Reshaping a minibinder against a Curtobacterium DUF1508 protein

The target was a DUF1508 domain-containing protein from Curtobacterium, or possibly one domain of it. Its binding site spanned a helix, a strand and the adjoining loops. All structures and binding effects described here were predicted by computer, and none was measured experimentally.

Target sequence: MQAITWRHDSGAHWTARRDGIVVGTIDQGQGYELHSTDGTIRGSHNSLGNAQAQLDAWAAWTIGPDRS

Starting binder, 93 residues: SLPQQRRRFARRIRRTLRALERAVRAGAPPSVVARLLQRLIRLLRRLRRVSRGRLRRRVRYTIPVVVRVARDPEAAKSISGVAQLTRQAIKGV

Folding the sequences together gives this model.
Amino acid sequence: MQAITWRHDSGAHWTARRDGIVVGTIDQGQGYELHSTDGTIRGSHNSLGNAQAQLDAWAAWTIGPDRS
Amino acid sequence: SLPQQRRRFARRIRRTLRALERAVRAGAPPSVVARLLQRLIRLLRRLRRVSRGRLRRRVRYTIPVVVRVARDPEAAKSISGVAQLTRQAIKGV
């Protein structure tokens, strides 16, 4: 399973990458605004950790094949 | 049957998400938000038990996020994110 790597690009901007590909961003204004690059996930949070957790969960279910 | 059980749990999950969103809009006390989040966790665990494959995987990874938010004293601020994630996880059920 290829994990998300978070990078703090600037004071108010974070980027999530998976296998070198940007899959989401977080921008800080009054709160932390999460967006996936494909538009399927977005969320407002009062903590960076909660925003990251939302994207991490979505990414985890899209990384591996369904083996059922 | 398992498909009927999955559909029943998904409907209850969606109702619980709407109740959470209403509670946040109404400025409900943190105890009300926490109680609704515990109900959501219970329903997600039940859905996981009757799910297979991709659905089971999506629910498996959703539960820890909801648990994390349920522990947060500012849980209300993350309800929109929890609701979107959960709806995406159960999409198609």

The binder presented its third and fourth helices, and the loop between them, to a surface running from the target's Thr40 through Asn50 to Trp61 and just beyond. Each design was built on the best one so far, called the reference, and compared with it. Below, changed residues belong to the binder, and the residues they touch belong to the target.

The first design had asparagine in place of Ser78, which hydrogen-bonded to His45 and Asn50 from the fourth helix. This change was predicted to boost binding and entered the reference. Asn78 kept both bonds, packed against both partners and added bonds to Asn46, including its backbone. An amide reaches farther than a hydroxyl and has separate donor and acceptor groups, which probably suited this polar cluster.

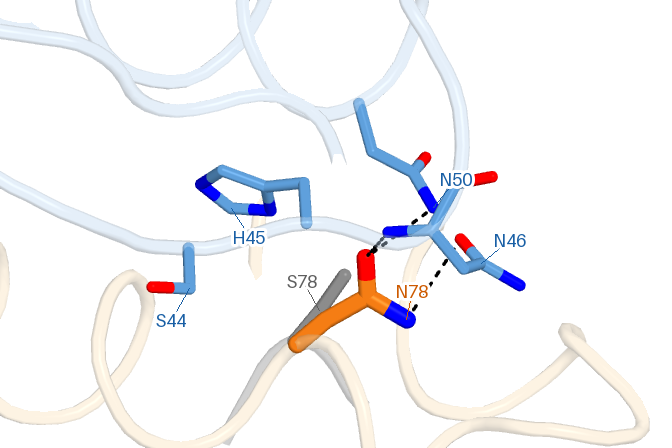
Asparagine in place of Ser78 near Ser44, His45, Asn46 and Asn50, with the old side chain gray, the new one orange and target residues blue. Dashes in these pictures mark polar contacts in a single prediction; the text goes by what most predictions agree on, which may be fewer bonds.

Next came phenylalanine in place of Arg8, a first-helix residue with no lasting target contact. Predicted binding stayed about the same, so the change was set aside. Phe8 made no lasting contact either, and its distance from the site likely explained the indifference.

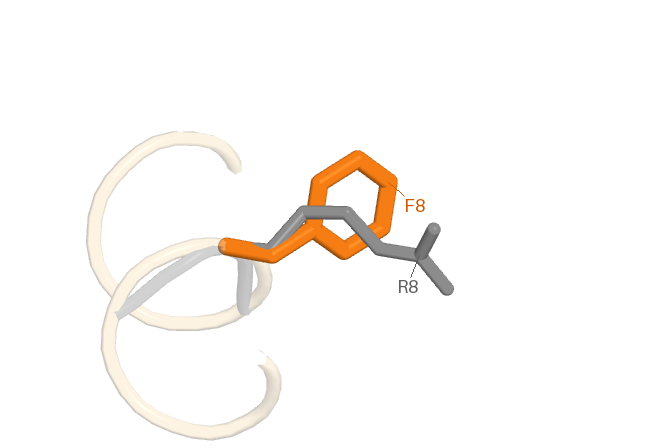
Phenylalanine in place of Arg8, with no target residue near enough to draw.

Another design put lysine in place of both Arg57 and Arg58, and methionine in place of Leu85. All three old residues lay against Trp61; Arg57 also touched Gly64, and Leu85 touched Gln54 and Trp58. The combination was predicted to diminish binding greatly and was dropped. Lys58 held on to Trp61, but Lys57 only grazed it, Met85 lost Trp58, and the binder's Tyr61 lost Ala57. Looser packing along the target helix was a plausible cause, though no single change could be blamed.

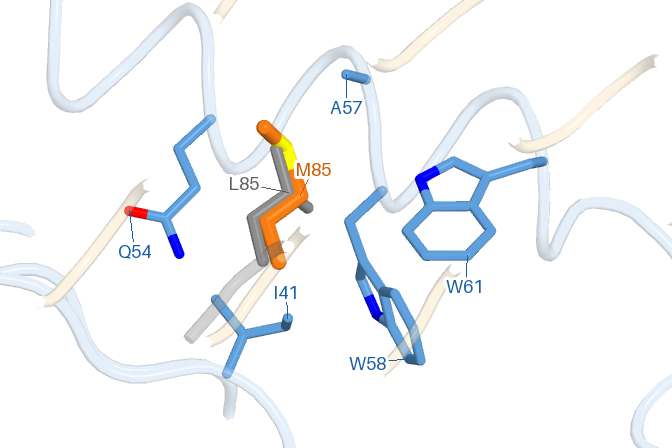
Methionine in place of Leu85, with Ile41, Gln54, Ala57, Trp58 and Trp61.

In the fourth helix, arginine was tried in place of Lys77, alanine in place of Asn78 and aspartate in place of Ser80. Lys77 had rested on Asn46, Asn78 had bonded to the polar cluster, and Ser80 had bonded to the backbone of Ser44. Together they were predicted to diminish binding sharply, and the reference stood. No reliable bound arrangement emerged. Alanine's side chain cannot form hydrogen bonds, which may have mattered, but its neighbors changed too.

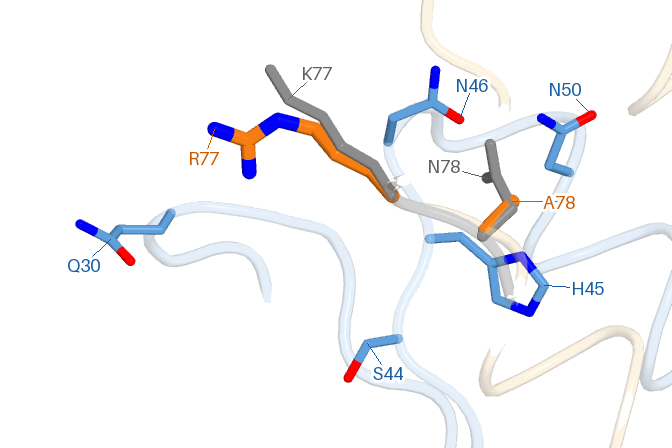
Alanine in place of Asn78 and arginine in place of Lys77, with Ser44, His45, Asn46 and Asn50.

The following design carried methionine in place of Tyr61, glutamate in place of Val69 and glycine in place of Gln88. Tyr61 covered Ala57 and Ala60, Val69 brushed Asn50, and Gln88 touched Ile41 and Trp61 while bonding to the Thr40 backbone. These changes were predicted to diminish binding severely and were discarded. The binder's placement became uncertain. Possible reasons included the lost ring, the added charge and glycine's tendency to loosen helices.

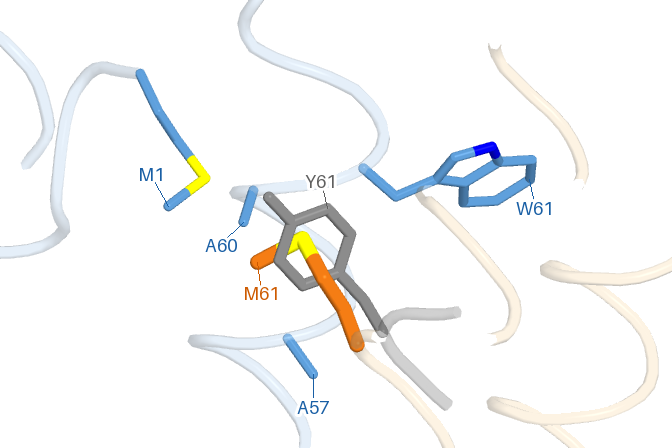
Methionine in place of Tyr61, with Ala57, Ala60 and Trp61.

Tryptophan in place of Arg57 was combined with glutamine in place of Glu74 and threonine in place of Asn78. Arg57 lay on Trp61 and Gly64, Glu74 skimmed Asn46, and Asn78 linked His45, Asn46 and Asn50. The set was predicted to diminish binding greatly and was not kept. Trp57 added contact with Pro65 and a bond to the Ala60 backbone, while Gln74 still skimmed Asn46. However, Thr78 retained only His45, and the binder's Tyr61 lost Ala57. Gains at the edge apparently could not offset these losses.

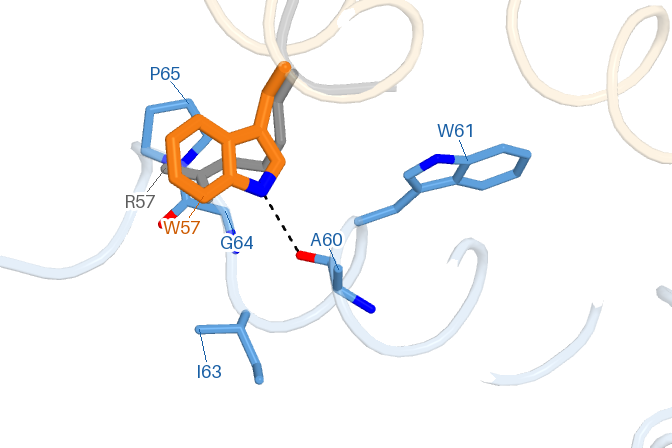
Tryptophan in place of Arg57, with Ala60, Trp61, Gly64 and Pro65.

On the third helix, phenylalanine went in place of Arg58, and methionine in place of both Arg68 and Val69. Arg58 touched Trp61, Arg68 lay over Gly49 and bonded to Asn50, and Val69 brushed Asn50. This design, predicted to diminish binding substantially, was also left behind. Its position on the target could not be established. Methionine could hardly replace arginine's hydrogen bond, one possible cause among the three changes.

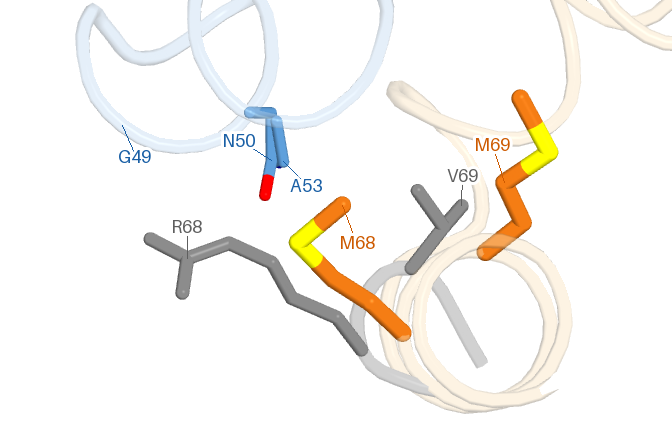
Methionine in place of Arg68 and Val69, with Gly49, Asn50 and Ala53.

Phenylalanine in place of Arg8 returned, joined by phenylalanine in place of Tyr61, serine in place of Gln84 and glutamate in place of Gln88. Arg8 lay off the interface, and Tyr61 covered Ala57 and Ala60. Both glutamines touched Ile41 and bonded to the Thr40 backbone; Gln84 also engaged Arg42 and Gln54, and Gln88 touched Trp61. The group was predicted to boost binding, and all four changes joined the reference. Phe61 rested on Ala60, Ser84 bonded only to the Arg42 backbone, and Glu88 lay against Thr40, Ile41 and Trp61. These sparser contacts did not explain the gain, and Phe8 alone had made no difference.

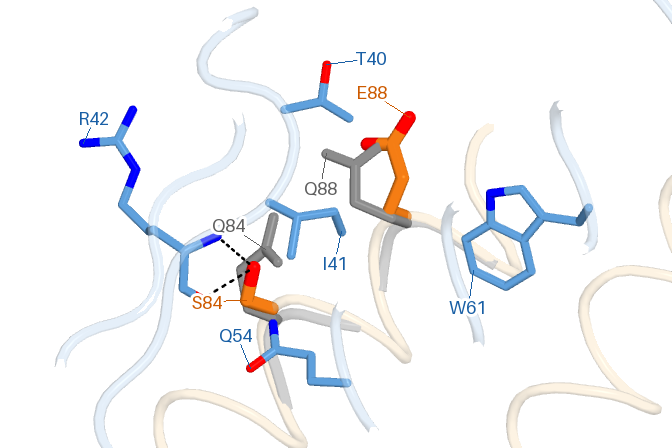
Serine in place of Gln84 and glutamate in place of Gln88, with Thr40, Ile41, Arg42, Gln54 and Trp61.

The next design had histidine in place of Phe61, leucine in place of Asp72, and aspartate in place of both Glu74 and Ser84. Phe61 touched Ala60, Asp72 bonded to Asn46 and Asn50, Glu74 skimmed Asn46, and Ser84 bonded to the Arg42 backbone. The result was predicted to diminish binding, so the reference remained. His61 added Ala57 and Trp61, Asp74 bonded to Asn46, and Asp84 kept the backbone bond while packing against Arg42. Leu72, however, merely grazed the two asparagines, and losing those bonds may have outweighed the additions.

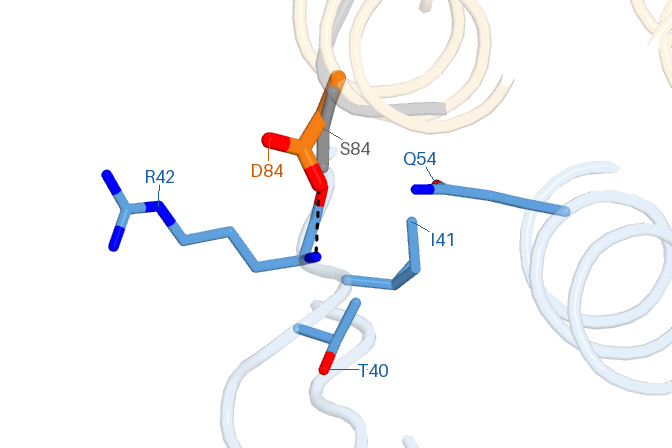
Aspartate in place of Ser84, with Thr40, Ile41, Arg42 and Gln54.

Tyrosine was then placed in place of both Arg58 and Ser84, with methionine in place of Ala89. Arg58 and Ala89 touched Trp61, while Ser84 bonded to the Arg42 backbone. The trio was predicted to diminish binding markedly and was rejected. Tyr58 and Met89 still touched Trp61, which gained bonds from the binder's Thr62 and Tyr58 backbone but lost the binder's Arg57. Tyr84 spread over Thr40, Ile41 and Arg42 without the backbone bond. The added bulk may have crowded the interface.

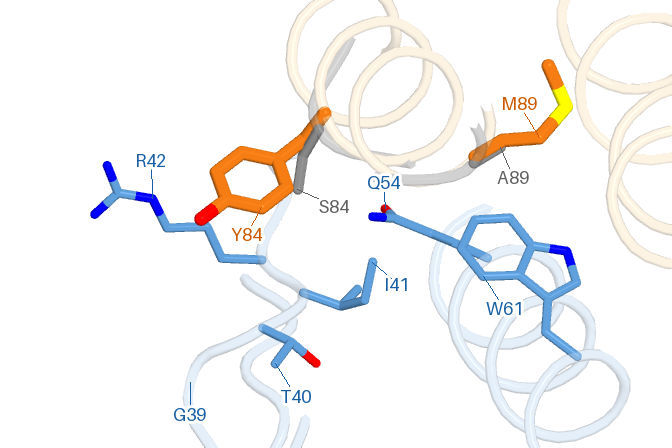
Tyrosine in place of Ser84 and methionine in place of Ala89, with Thr40, Ile41, Arg42 and Trp61.

A further design used alanine in place of Phe61, serine in place of Asn78 and leucine in place of Glu88. The old residues met Ala60, the polar cluster, and Thr40, Ile41 and Trp61, respectively. It was predicted to diminish binding greatly and went no further. No dependable complex was obtained. Returning to Ser78 undid an earlier gain, but the starting binder had docked with serine, so the other changes probably contributed.

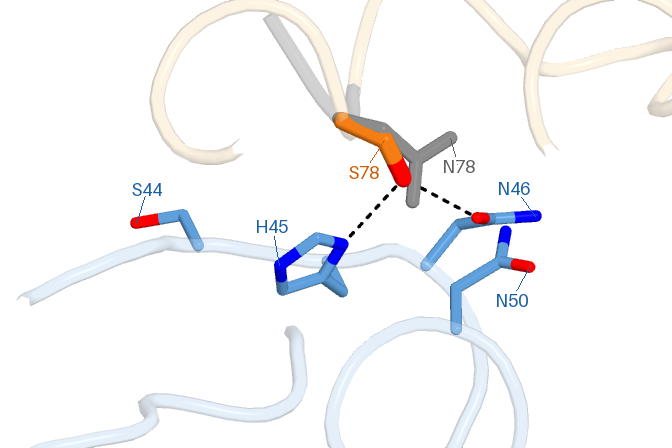
Serine in place of Asn78, with Ser44, His45, Asn46 and Asn50.

Threonine was tested alone in place of Lys77, which packed against Asn46. This one change was predicted to diminish binding sharply, and lysine stayed. Thr77 made only glancing contact with Ser44, His45 and Asn46. Threonine is short, branched and less comfortable in helices, so it probably could not supply the same packing.

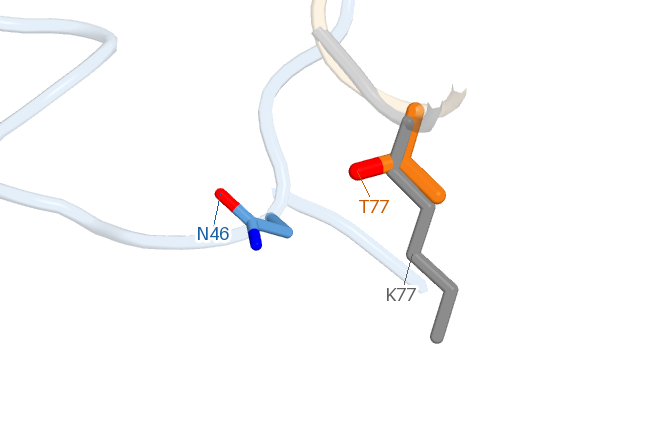
Threonine in place of Lys77, with Asn46.

Then came arginine in place of Pro3, aspartate in place of Glu74 and asparagine in place of Ser84. Pro3 lay off the interface, Glu74 skimmed Asn46, and Ser84 bonded to the Arg42 backbone. These changes were predicted to boost binding, and all three entered the reference. Arg3 and Asp74 added no contacts. Asn84 bonded to Gln54 and the backbones of Thr40 and Arg42, and packed against Ile41 and Arg42, much as glutamine had. This bridge between target strand and helix was a plausible contributor, although it was never tested alone.

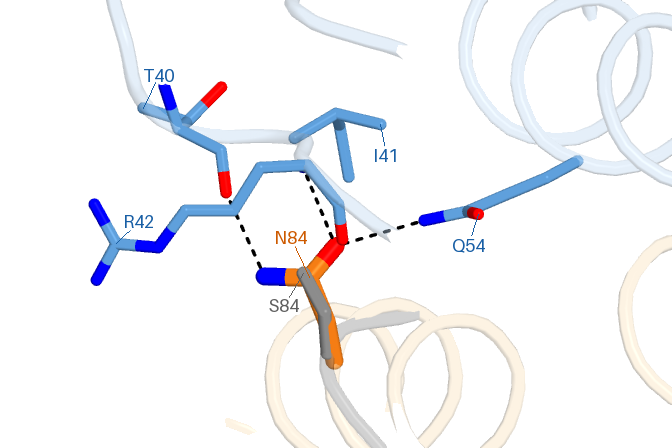
Asparagine in place of Ser84, with Thr40, Ile41, Arg42 and Gln54.

Serine was tried in place of Arg57, which now bonded to the Ala60 backbone and lay on Trp61. Binding was predicted to be essentially unchanged, and arginine was retained. Ser57 scarcely reached Trp61, suggesting that these peripheral contacts contributed little.

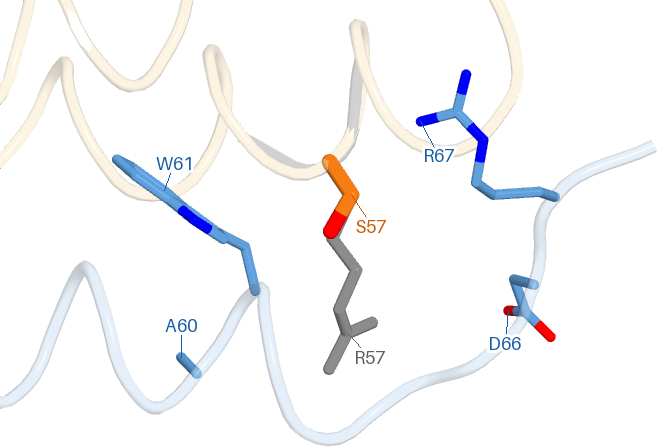
Serine in place of Arg57, with Ala60, Trp61, Asp66 and Arg67.

Its neighbor was varied next, with isoleucine in place of Arg58, which also lay on Trp61. Predicted binding held steady, as did the reference. Ile58 kept that packing, and both its backbone and the binder's Thr62 bonded to Trp61, while the binder's Phe61 lost its contact with Ala57. Positive charge seemed unnecessary here.

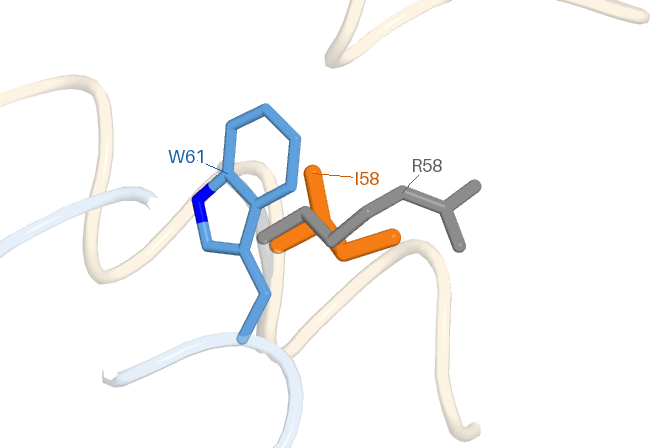
Isoleucine in place of Arg58, with Trp61.

Another combination put tyrosine in place of Arg57, glutamine in place of Val65, serine in place of Arg68 and arginine in place of Glu88. Arg57 met Ala60 and Trp61, Val65 touched Ala53, Arg68 met Gly49 and Asn50, and Glu88 touched Ile41. It was predicted to diminish binding heavily and was discarded. The modelled docking was unreliable. Lost nonpolar packing, a shortened reach to Asn50 or the charge reversal could each have contributed.

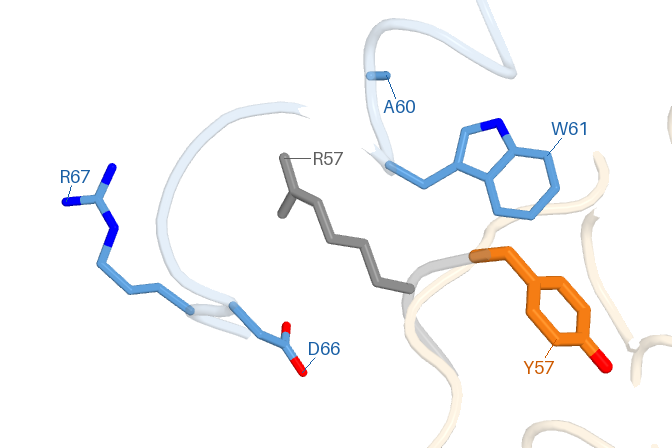
Tyrosine in place of Arg57, overlaid on the reference pose, with Ala60, Trp61, Asp66 and Arg67.

Arginine was also tested in place of Ala89, which sat against Trp61. By itself, it was predicted to diminish binding greatly, so alanine remained. No trustworthy bound structure emerged. A long, charged side chain probably fitted poorly against the ring; methionine here had also appeared in a much weaker design.

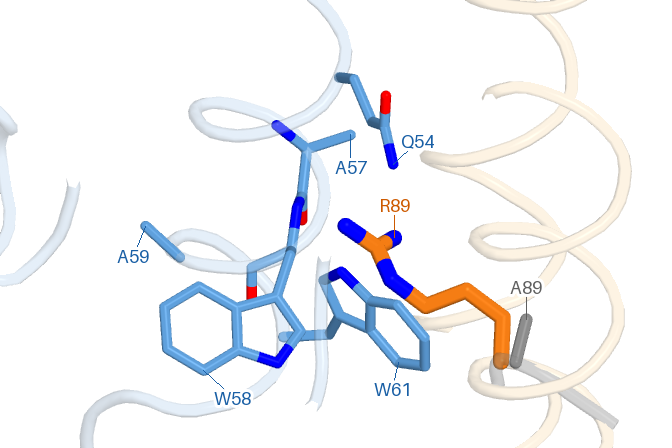
Arginine in place of Ala89, overlaid on the reference pose, with Gln54, Ala57, Trp58 and Trp61.

The best design overall carried Arg3, Phe8, Phe61, Asp74, Asn78, Asn84 and Glu88. It was predicted to bind far better than the starting binder, with a confidently modelled interface.

Final binder: SLRQQRRFFARRIRRTLRALERAVRAGAPPSVVARLLQRLIRLLRRLRRVSRGRLRRRVRFTIPVVVRVARDPDAAKNISGVANLTREAIKGV

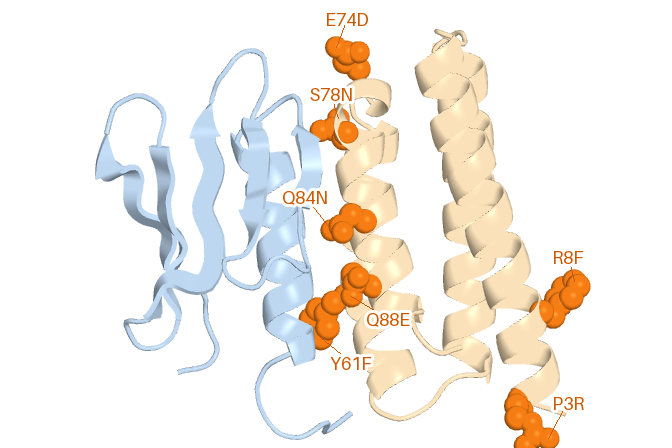
The final complex, with the target pale blue, the binder pale orange and side chains that differ from the start as orange spheres.

For this target, the predictions favor hydrogen-bonding partners at its His45, Asn46 and Asn50. The clearest evidence supports asparagine at binder position 78 and lysine at 77; Arg68, Asp72 and Ser80 complete the polar network. A small polar residue at 84, asparagine in the best design, can meet the backbone of the target's Arg42.

Along the target helix, the predictions favor close nonpolar packing from the binder's Phe61, Val65, Leu85 and Ala89, with Glu88 against the target's Ile41, though most of these were varied only in groups. Binder positions 57 and 58 allow some freedom. The predictions argue against shortening Lys77, removing polar partners of the target's Asn50, or putting a large side chain at binder position 89, and extra contacts alone are no guarantee of better predicted binding.